# Side-chain replacements in a minibinder for NAD(P)H dehydrogenase (quinone)

The target is NAD(P)H dehydrogenase (quinone) from Pseudomonadota.

Target sequence: MTAASGRLGHATLRALVREVGAASVVGVARRPARIAVPGIETRSGDYQSVRSMEAALEGIDALVMISAPVTPGTDRLALHRNAIAGATRAGVKTTLYTSVIGSDGAKGTLFKPMHGLNRQTEAELRASGMQWIVARNGLYMELDLEHIIRAGAQGGVYRNPGGPGRAPYITIDELAFGAARLVTGAAPAGRVYNLCGECATQAELVALANAVFGLAVAYDTESDEDCIARFLRVYPERGEDVARMLTGCFQCIRNGAFDVPSDFAAATGRPCRSLRQMMEDCRSKRATG

Starting binder: MRSMEELLEIMRERGIKRIAVVYFVSPEESPDEILQLAYEAHEDQFGPPSEENKEKLRRELGF

This is the structural model for those sequences.
Amino acid sequence: MTAASGRLGHATLRALVREVGAASVVGVARRPARIAVPGIETRSGDYQSVRSMEAALEGIDALVMISAPVTPGTDRLALHRNAIAGATRAGVKTTLYTSVIGSDGAKGTLFKPMHGLNRQTEAELRASGMQWIVARNGLYMELDLEHIIRAGAQGGVYRNPGGPGRAPYITIDELAFGAARLVTGAAPAGRVYNLCGECATQAELVALANAVFGLAVAYDTESDEDCIARFLRVYPERGEDVARMLTGCFQCIRNGAFDVPSDFAAATGRPCRSLRQMMEDCRSKRATG
Amino acid sequence: MRSMEELLEIMRERGIKRIAVVYFVSPEESPDEILQLAYEAHEDQFGPPSEENKEKLRRELGF
Repeated sequence: MTAASGRLGHATLRALVREVGAASVVGVARRPARIAVPGIETRSGDYQSVRSMEAALEGIDALVMISAPVTPGTDRLALHRNAIAGATRAGVKTTLYTSVIGSDGAKGTLFKPMHGLNRQTEAELRASGMQWIVARNGLYMELDLEHIIRAGAQGGVYRNPGGPGRAPYITIDELAFGAARLVTGAAPAGRVYNLCGECATQAELVALANAVFGLAVAYDTESDEDCIARFLRVYPERGEDVARMLTGCFQCIRNGAFDVPSDFAAATGRPCRSLRQMMEDCRSKRATG
Repeated sequence: MRSMEELLEIMRERGIKRIAVVYFVSPEESPDEILQLAYEAHEDQFGPPSEENKEKLRRELGF
């Protein structure tokens, strides 16, 4: 979902304020009034313009570049290139890119275009001349949890093509903490970090959601074709390419491409919170809303 | 794990004073989603927002 990149960017600003104080932190977005973090400087910056990005990054020493959302008609690679070029021209010393996990097994799935785009962005960042950090993010727990909770309200069966595959889930807040620790220098630059939580199967994730949220959801596998059709119904405005790519994520779960080791402790100095702790954190945030 | 003071010192040693986050804020985010983010940011710095704090944040964001 496109809102996930906005949530990650906002969470990263919050994490930076907690870690190093508001005076060191600048939020950059096309609509800076939408940056709801008290006490930080905000600036207008548009991924579509190298000049806009350069101007927005004047006087900035380190950058967290949040990956652009998947939006129909959007050339994400061009947007990332503009941000890297803008950062280089502004004199930014260090850039962290929020990438995604996955082994080469992703190339055999409908996730291949997303996998390839992220790896190309990583390569271009590494070649930019800036100090670089690549944060390959695990699967956002919040997104799958929303679907599991919805299934509880709609007859109690959560379906996807992941089957018995294992994948590492993590909250947006833990990812933001990882990015904040890395970009402030808590761990070495010039590396790729898998920012992951514990691996779980889909059935284990559902069982935990049942325990934490008091649900009675069953997990069942479904075909890739049914999954594509379901995403087309749920998100008709996003089109077939997005439905296929989302199904591709579950194919990567099923084939083990997302079953990767975690670098979270190396990146941050502590272990990632357990799946239960993170799911309880999600429950707490929903209750205070 | 390093404290804020320790991180600020590491940053100073490396010549890092200002850190930016650049991201795409979706134009489809609802006022409720934006307000929830503001409540979370308030809690980080000042503790859970009171009903008075929530009303003030709503006005400041134009909602």

All structures and binding changes here are computed from predicted interfaces, not measured.

## p.Tyr23Phe

Problem: Binder Tyr23, on the strand, touches target Gly6, Gly9, Leu13, Ile35 and Ile66 and pairs backbones with Val28. Briefly: p.Tyr23Phe and predicted binding?

Solution: No real effect. Phenylalanine keeps these contacts and adds target His10, suggesting that the hydroxyl is dispensable. The starting binder remains the current lead.

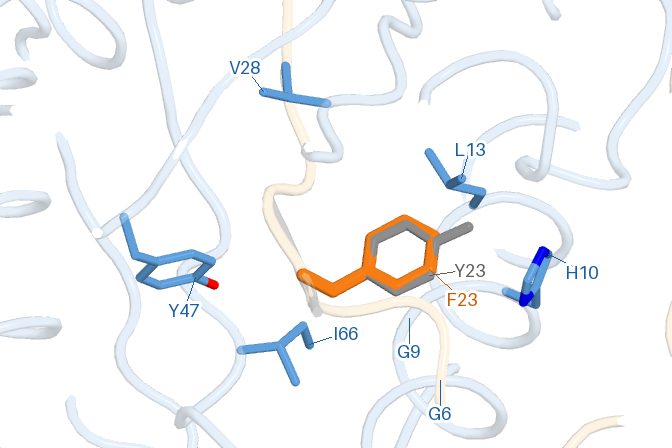
p.Tyr23Phe, with the old side chain gray, the new one orange, and target residues including His10, Leu13 and Ile66 blue. These views use one predicted model apiece and draw its polar contacts as dashes; only those that persist from model to model count as bonds in the text.

## p.Met4Arg

Problem: Met4, in the binder's first helix, rests against target Glu19 and Val20. If p.Met4Arg were made, would you expect a stronger or weaker binder?

Solution: Neither; the prediction is comparable, so methionine stays. Arginine adds hydrogen bonds to the target backbone at Val17 and Arg18, perhaps offset by one lost between binder Gln45 and target Pro38.

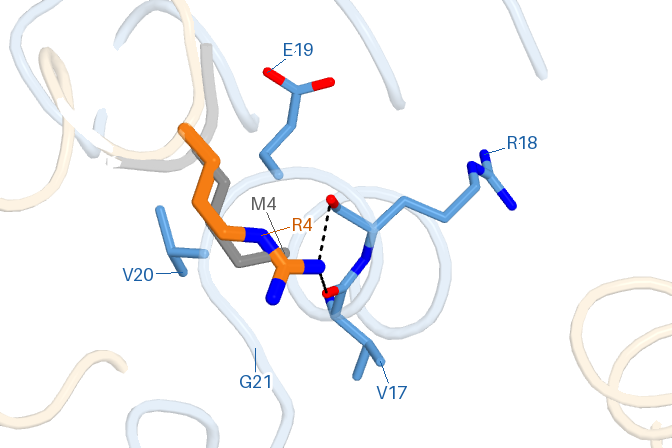
p.Met4Arg beside target Val17, Arg18, Glu19 and Val20.

## p.Leu37Tyr

Problem: Leu37, in the binder's second helix, touches target His10 and hydrogen-bonds to it through its own backbone. Does predicted binding get worse or better with p.Leu37Tyr?

Solution: Most likely neither. Tyrosine reaches target Arg7 but gives up the hydrogen bond, possibly an even trade. The current lead stands.

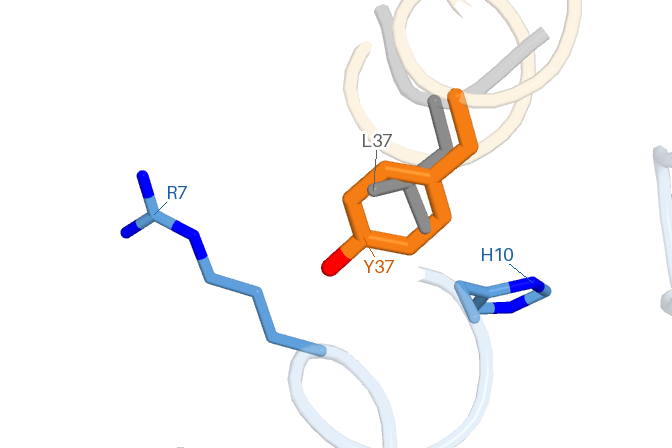
p.Leu37Tyr with target Arg7 and His10.

## p.Val22Leu

Problem: On the binder's strand, Val22 nestles among target Val28, Tyr47, Met53, Leu63 and Met65. Assume p.Val22Leu is introduced. Is binding predicted to drop?

Solution: No, it is predicted to stay level, and valine remains. Leucine loses target Leu63, Met65 and a hydrogen bond to Tyr47, but the remaining packing and strand pairing apparently suffice.

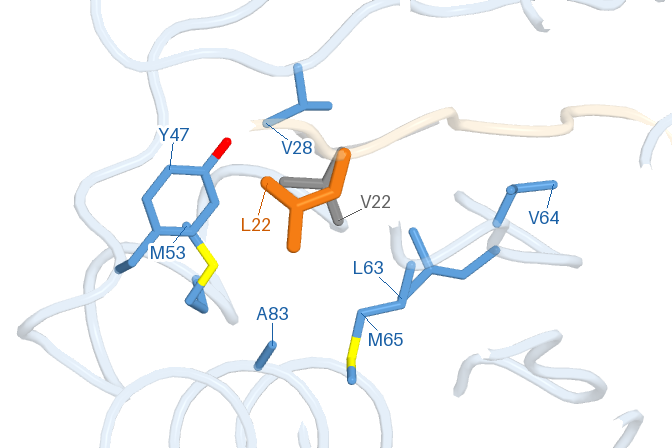
p.Val22Leu among target Val28, Tyr47 and Met53.

## p.Phe24Leu

Problem: Binder Phe24, in the loop after the strand, contacts target Tyr47 and Pro69. Briefly: p.Phe24Leu and modelled binding?

Solution: Essentially no effect, so the variant is set aside. Leucine keeps target Pro69, and a new backbone hydrogen bond to Ser5 may compensate for losing Tyr47.

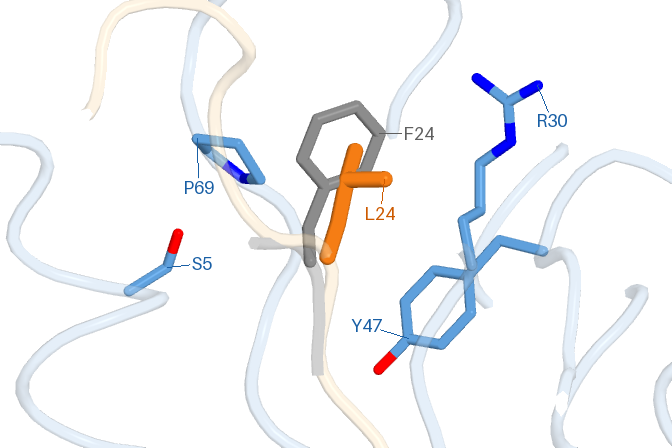
p.Phe24Leu near target Ser5, Tyr47 and Pro69.

## p.Leu37Trp

Problem: Binder Leu37 has only target His10 as a partner. If p.Leu37Trp were made, would you expect a stronger or weaker binder?

Solution: Stronger, by prediction, and this becomes the current lead. Tryptophan spans target Gly6, Arg7 and His10. Like tyrosine it loses the hydrogen bond, but its broader ring probably covers enough surface to come out ahead.

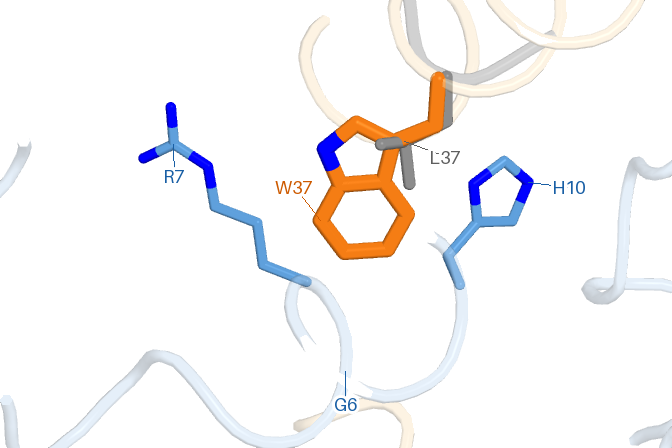
p.Leu37Trp with target Gly6, Arg7 and His10.

## p.Gln45Ile

Problem: Gln45, in the binder's second helix, touches target Pro38 and hydrogen-bonds to its backbone. Can you tell whether computed binding gets worse or better with p.Gln45Ile?

Solution: Worse, most likely, so glutamine stays. Isoleucine still touches target Pro38, but its hydrocarbon side chain cannot donate a hydrogen bond, a plausible cause.

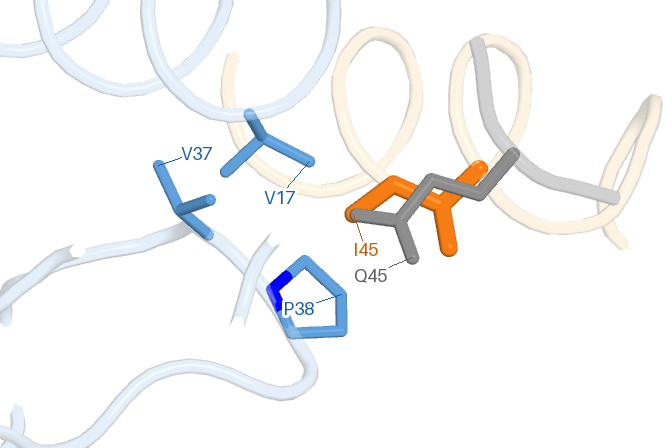
p.Gln45Ile near target Val17, Val37 and Pro38.

## p.Ala20Ile

Problem: Ala20, on the binder's strand, touches target Ile60 and pairs backbones with Ala62 and Val64. Assume p.Ala20Ile is introduced. Is binding predicted to drop?

Solution: Yes, it is predicted to drop sharply, and alanine stays. Isoleucine adds contacts with target Val26, Val28, Leu57 and Leu63, while binder Met1 loses target Phe177. The extra contacts may reflect crowding in a tight space.

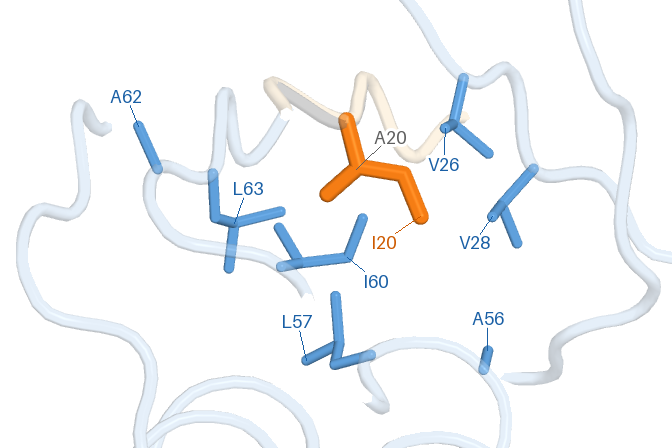
p.Ala20Ile among target Val26, Val28, Leu57, Ile60 and Leu63.

## p.Glu33Phe

Problem: Glu33, in the binder's second helix, has no persistent target partner. Briefly: p.Glu33Phe and predicted binding?

Solution: Impairs it, and the variant is dropped. Phenylalanine finds no lasting partner either, so the contacts do not explain the decline.

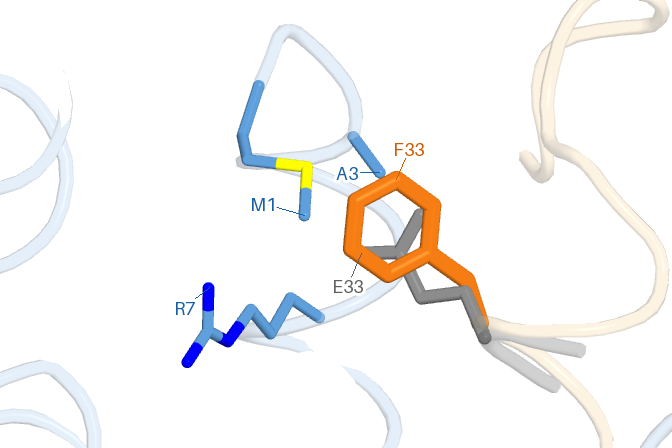
p.Glu33Phe with target Met1, Ala3 and Arg7.

## p.Leu7Phe

Problem: Leu7, in the binder's first helix, lies against target Val20, Arg181 and Ala186. With p.Leu7Phe, would you call the modelled binder stronger or weaker?

Solution: Weaker, so leucine remains. Phenylalanine touches target Val20 and Thr184. Binder Met1 loses target Phe177 and Arg270, and binder Arg2 loses its hydrogen bond to target Arg181. The ring may dislodge the binder's N-terminus.

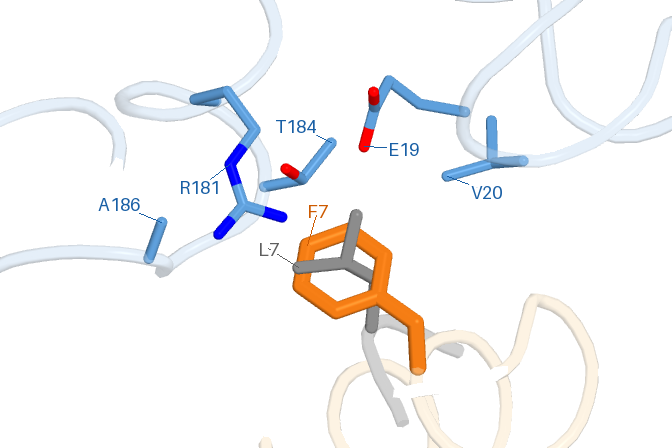
p.Leu7Phe near target Val20, Arg181 and Thr184.

## p.Glu33Lys

Problem: Binder Glu33 still lacks a consistent target contact. Does predicted binding get worse or better when p.Glu33Lys reverses its charge?

Solution: Most likely neither, so glutamate stays. Lysine is equally unengaged, and binder Phe24 slips off target Tyr47. Charge seems to matter little here.

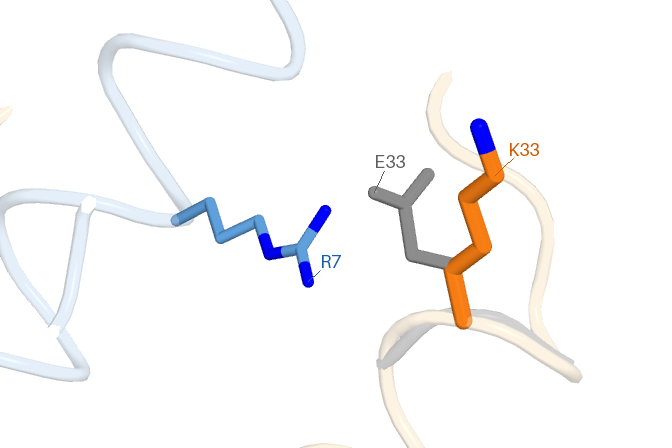
p.Glu33Lys with target Arg7.

## p.Gln45Asp

Problem: Binder Gln45 hydrogen-bonds to the backbone of target Pro38. Assume p.Gln45Asp is introduced. Is binding predicted to drop?

Solution: Yes, a drop is predicted, and the current lead stands. Aspartate holds no stable contact, and binder Glu40 loses its salt bridges to target Arg14 and Lys285. As with isoleucine, the missing hydrogen-bond donor probably contributes.

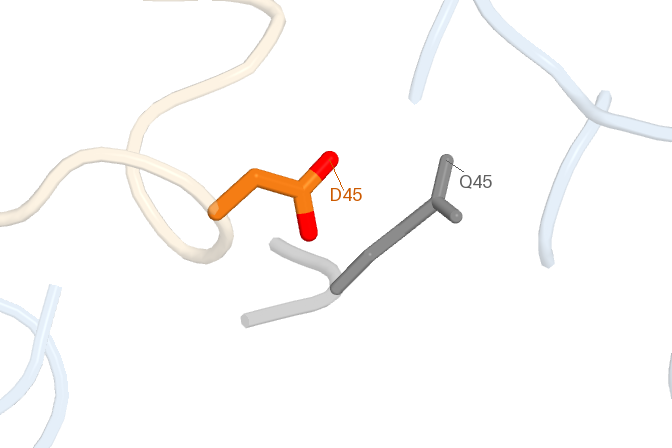
p.Gln45Asp, with the old binder laid onto the new pose and no target residue close enough to draw.

## p.Phe24Asn

Problem: In the current lead, binder Phe24 touches target Tyr47, Ala68, Pro69 and Leu79. Briefly: p.Phe24Asn and computed binding?

Solution: Improves it, and the replacement is carried forward. Asn24 keeps target Tyr47 and Pro69, and its backbone hydrogen-bonds to Ser5 and Gly6. Binder Glu29 also engages target Ala4, Gly6 and Arg7. Asparagine may let the loop settle more fully than leucine does, though the two are tried in different leads.

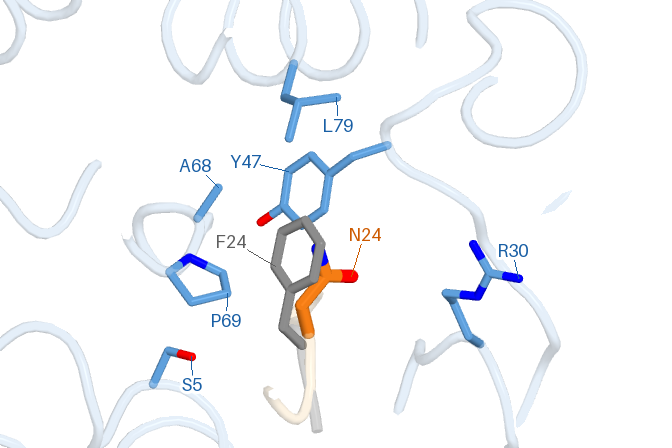
p.Phe24Asn near target Ser5, Tyr47 and Pro69.

## p.Ala20Arg

Problem: Binder Ala20 sits against target Ile60, its backbone paired with Ala62 and Val64. If p.Ala20Arg were made, would you expect a stronger or weaker binder?

Solution: Much weaker in the prediction, so alanine stays. The variant cannot be placed reliably, leaving its contacts unknown. Together with isoleucine, it suggests little room for bulk.

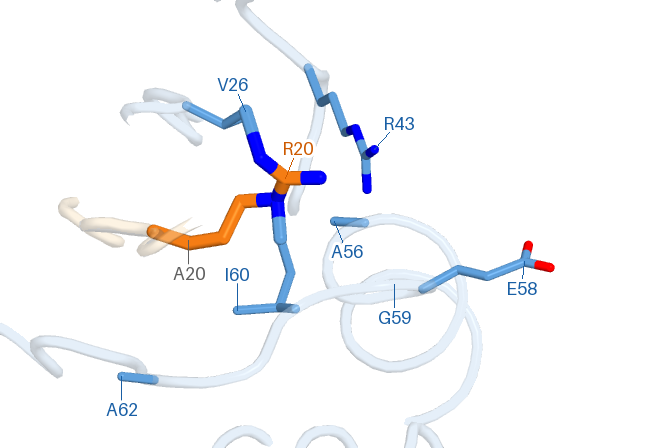
p.Ala20Arg with target Val26, Arg43, Ile60 and Ala62.

## p.Met4Arg in the p.Phe24Asn/p.Leu37Trp lead

Problem: Binder Met4 still touches target Glu19 and Val20. Can you tell whether predicted binding gets worse or better with p.Met4Arg in this background?

Solution: Far worse, most likely, and the variant is dropped. Arginine makes the same local contacts as before, but binder Ile19 loses target Thr184, binder Ala41 loses target Val37, and binder Asp44 loses its salt bridge to target Arg14. These distant losses may explain why a previously neutral replacement now hurts.

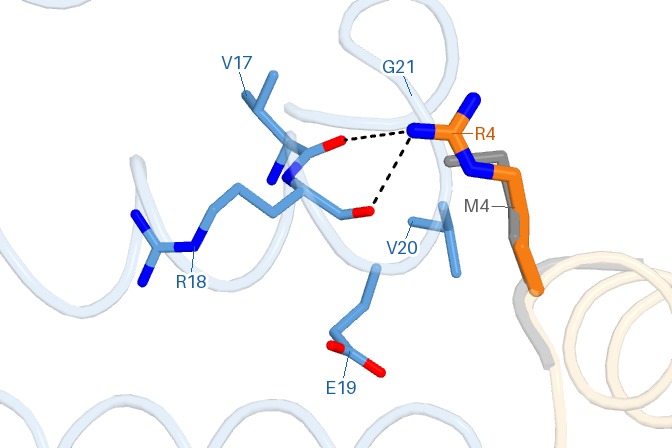
p.Met4Arg alongside target Val17, Arg18, Glu19 and Val20.

## p.Met4Ser

Problem: Assume p.Met4Ser is introduced, shortening the binder side chain that lies against target Glu19 and Val20. Is binding predicted to drop?

Solution: No, it is predicted to rise, making this the current lead. Serine hydrogen-bonds to the backbone of target Glu19, and binder Leu7 exchanges target Arg181 for Glu19 and Thr184. A short polar residue may seat the helix better than methionine or arginine.

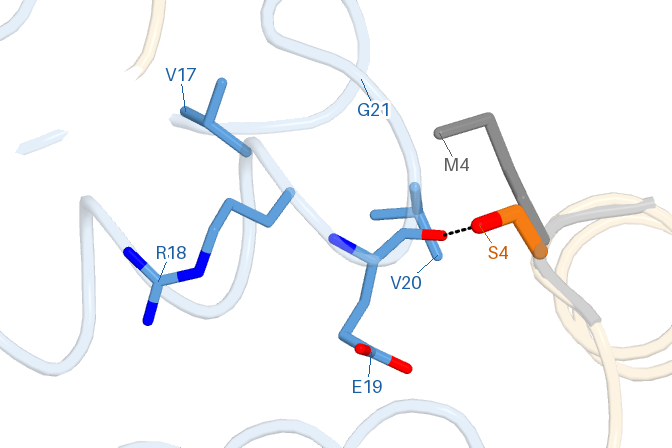
p.Met4Ser beside target Glu19 and Val20.

## p.Val22Gly

Problem: Binder Val22 contacts target Val28, Tyr47, Met53, Leu63 and Met65. Briefly: p.Val22Gly and predicted binding?

Solution: Impairs it, so valine stays. Glycine keeps the backbone hydrogen bonds but none of the packing, and binder Asn24 and Glu29 lose contacts with target Gly6. Since leucine is tolerated, the position probably needs hydrophobic filling.

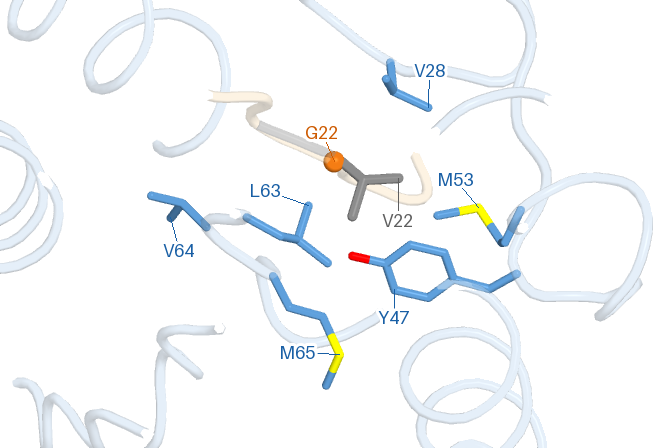
p.Val22Gly among target Val28, Tyr47, Met53 and Met65.

## p.Met4Ser/p.Phe24Asn/p.Leu37Trp

The best design carries these replacements and is predicted to bind far better than the start, with a confidently modelled interface.

Final binder: MRSSEELLEIMRERGIKRIAVVYNVSPEESPDEILQWAYEAHEDQFGPPSEENKEKLRRELGF

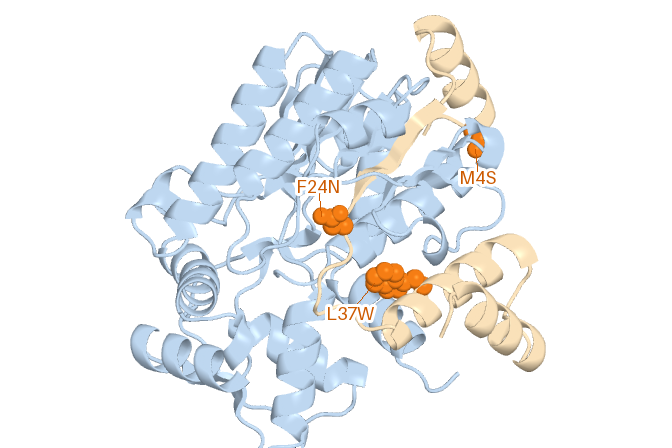
The final complex, with the target pale blue, the binder pale orange and the p.Met4Ser/p.Phe24Asn/p.Leu37Trp side chains as orange spheres.

The predictions favor a binder whose strand, Arg18 to Tyr23, pairs with target backbone at Ser24 to Val28 and Asp61 to Ile66. Along it, they favor small alanine at 20, an aliphatic side chain at 22, and accept either tyrosine or phenylalanine at 23.

Around the strand, they favor binder Asn24 and a broad ring at 37, both by target Gly6, and a hydrogen-bond donor at 45 for target Pro38. The binder's first helix does best with short, polar Ser4 and with Leu7, while its acidic Glu40 and Asp44 meet target Arg14, Arg18 and Lys285.

The predictions argue most strongly against bulk at binder position 20 and, once Asn24 and Trp37 are present, arginine at 4. They also disfavor glycine at 22, phenylalanine at 7 or 33, and isoleucine or aspartate at 45.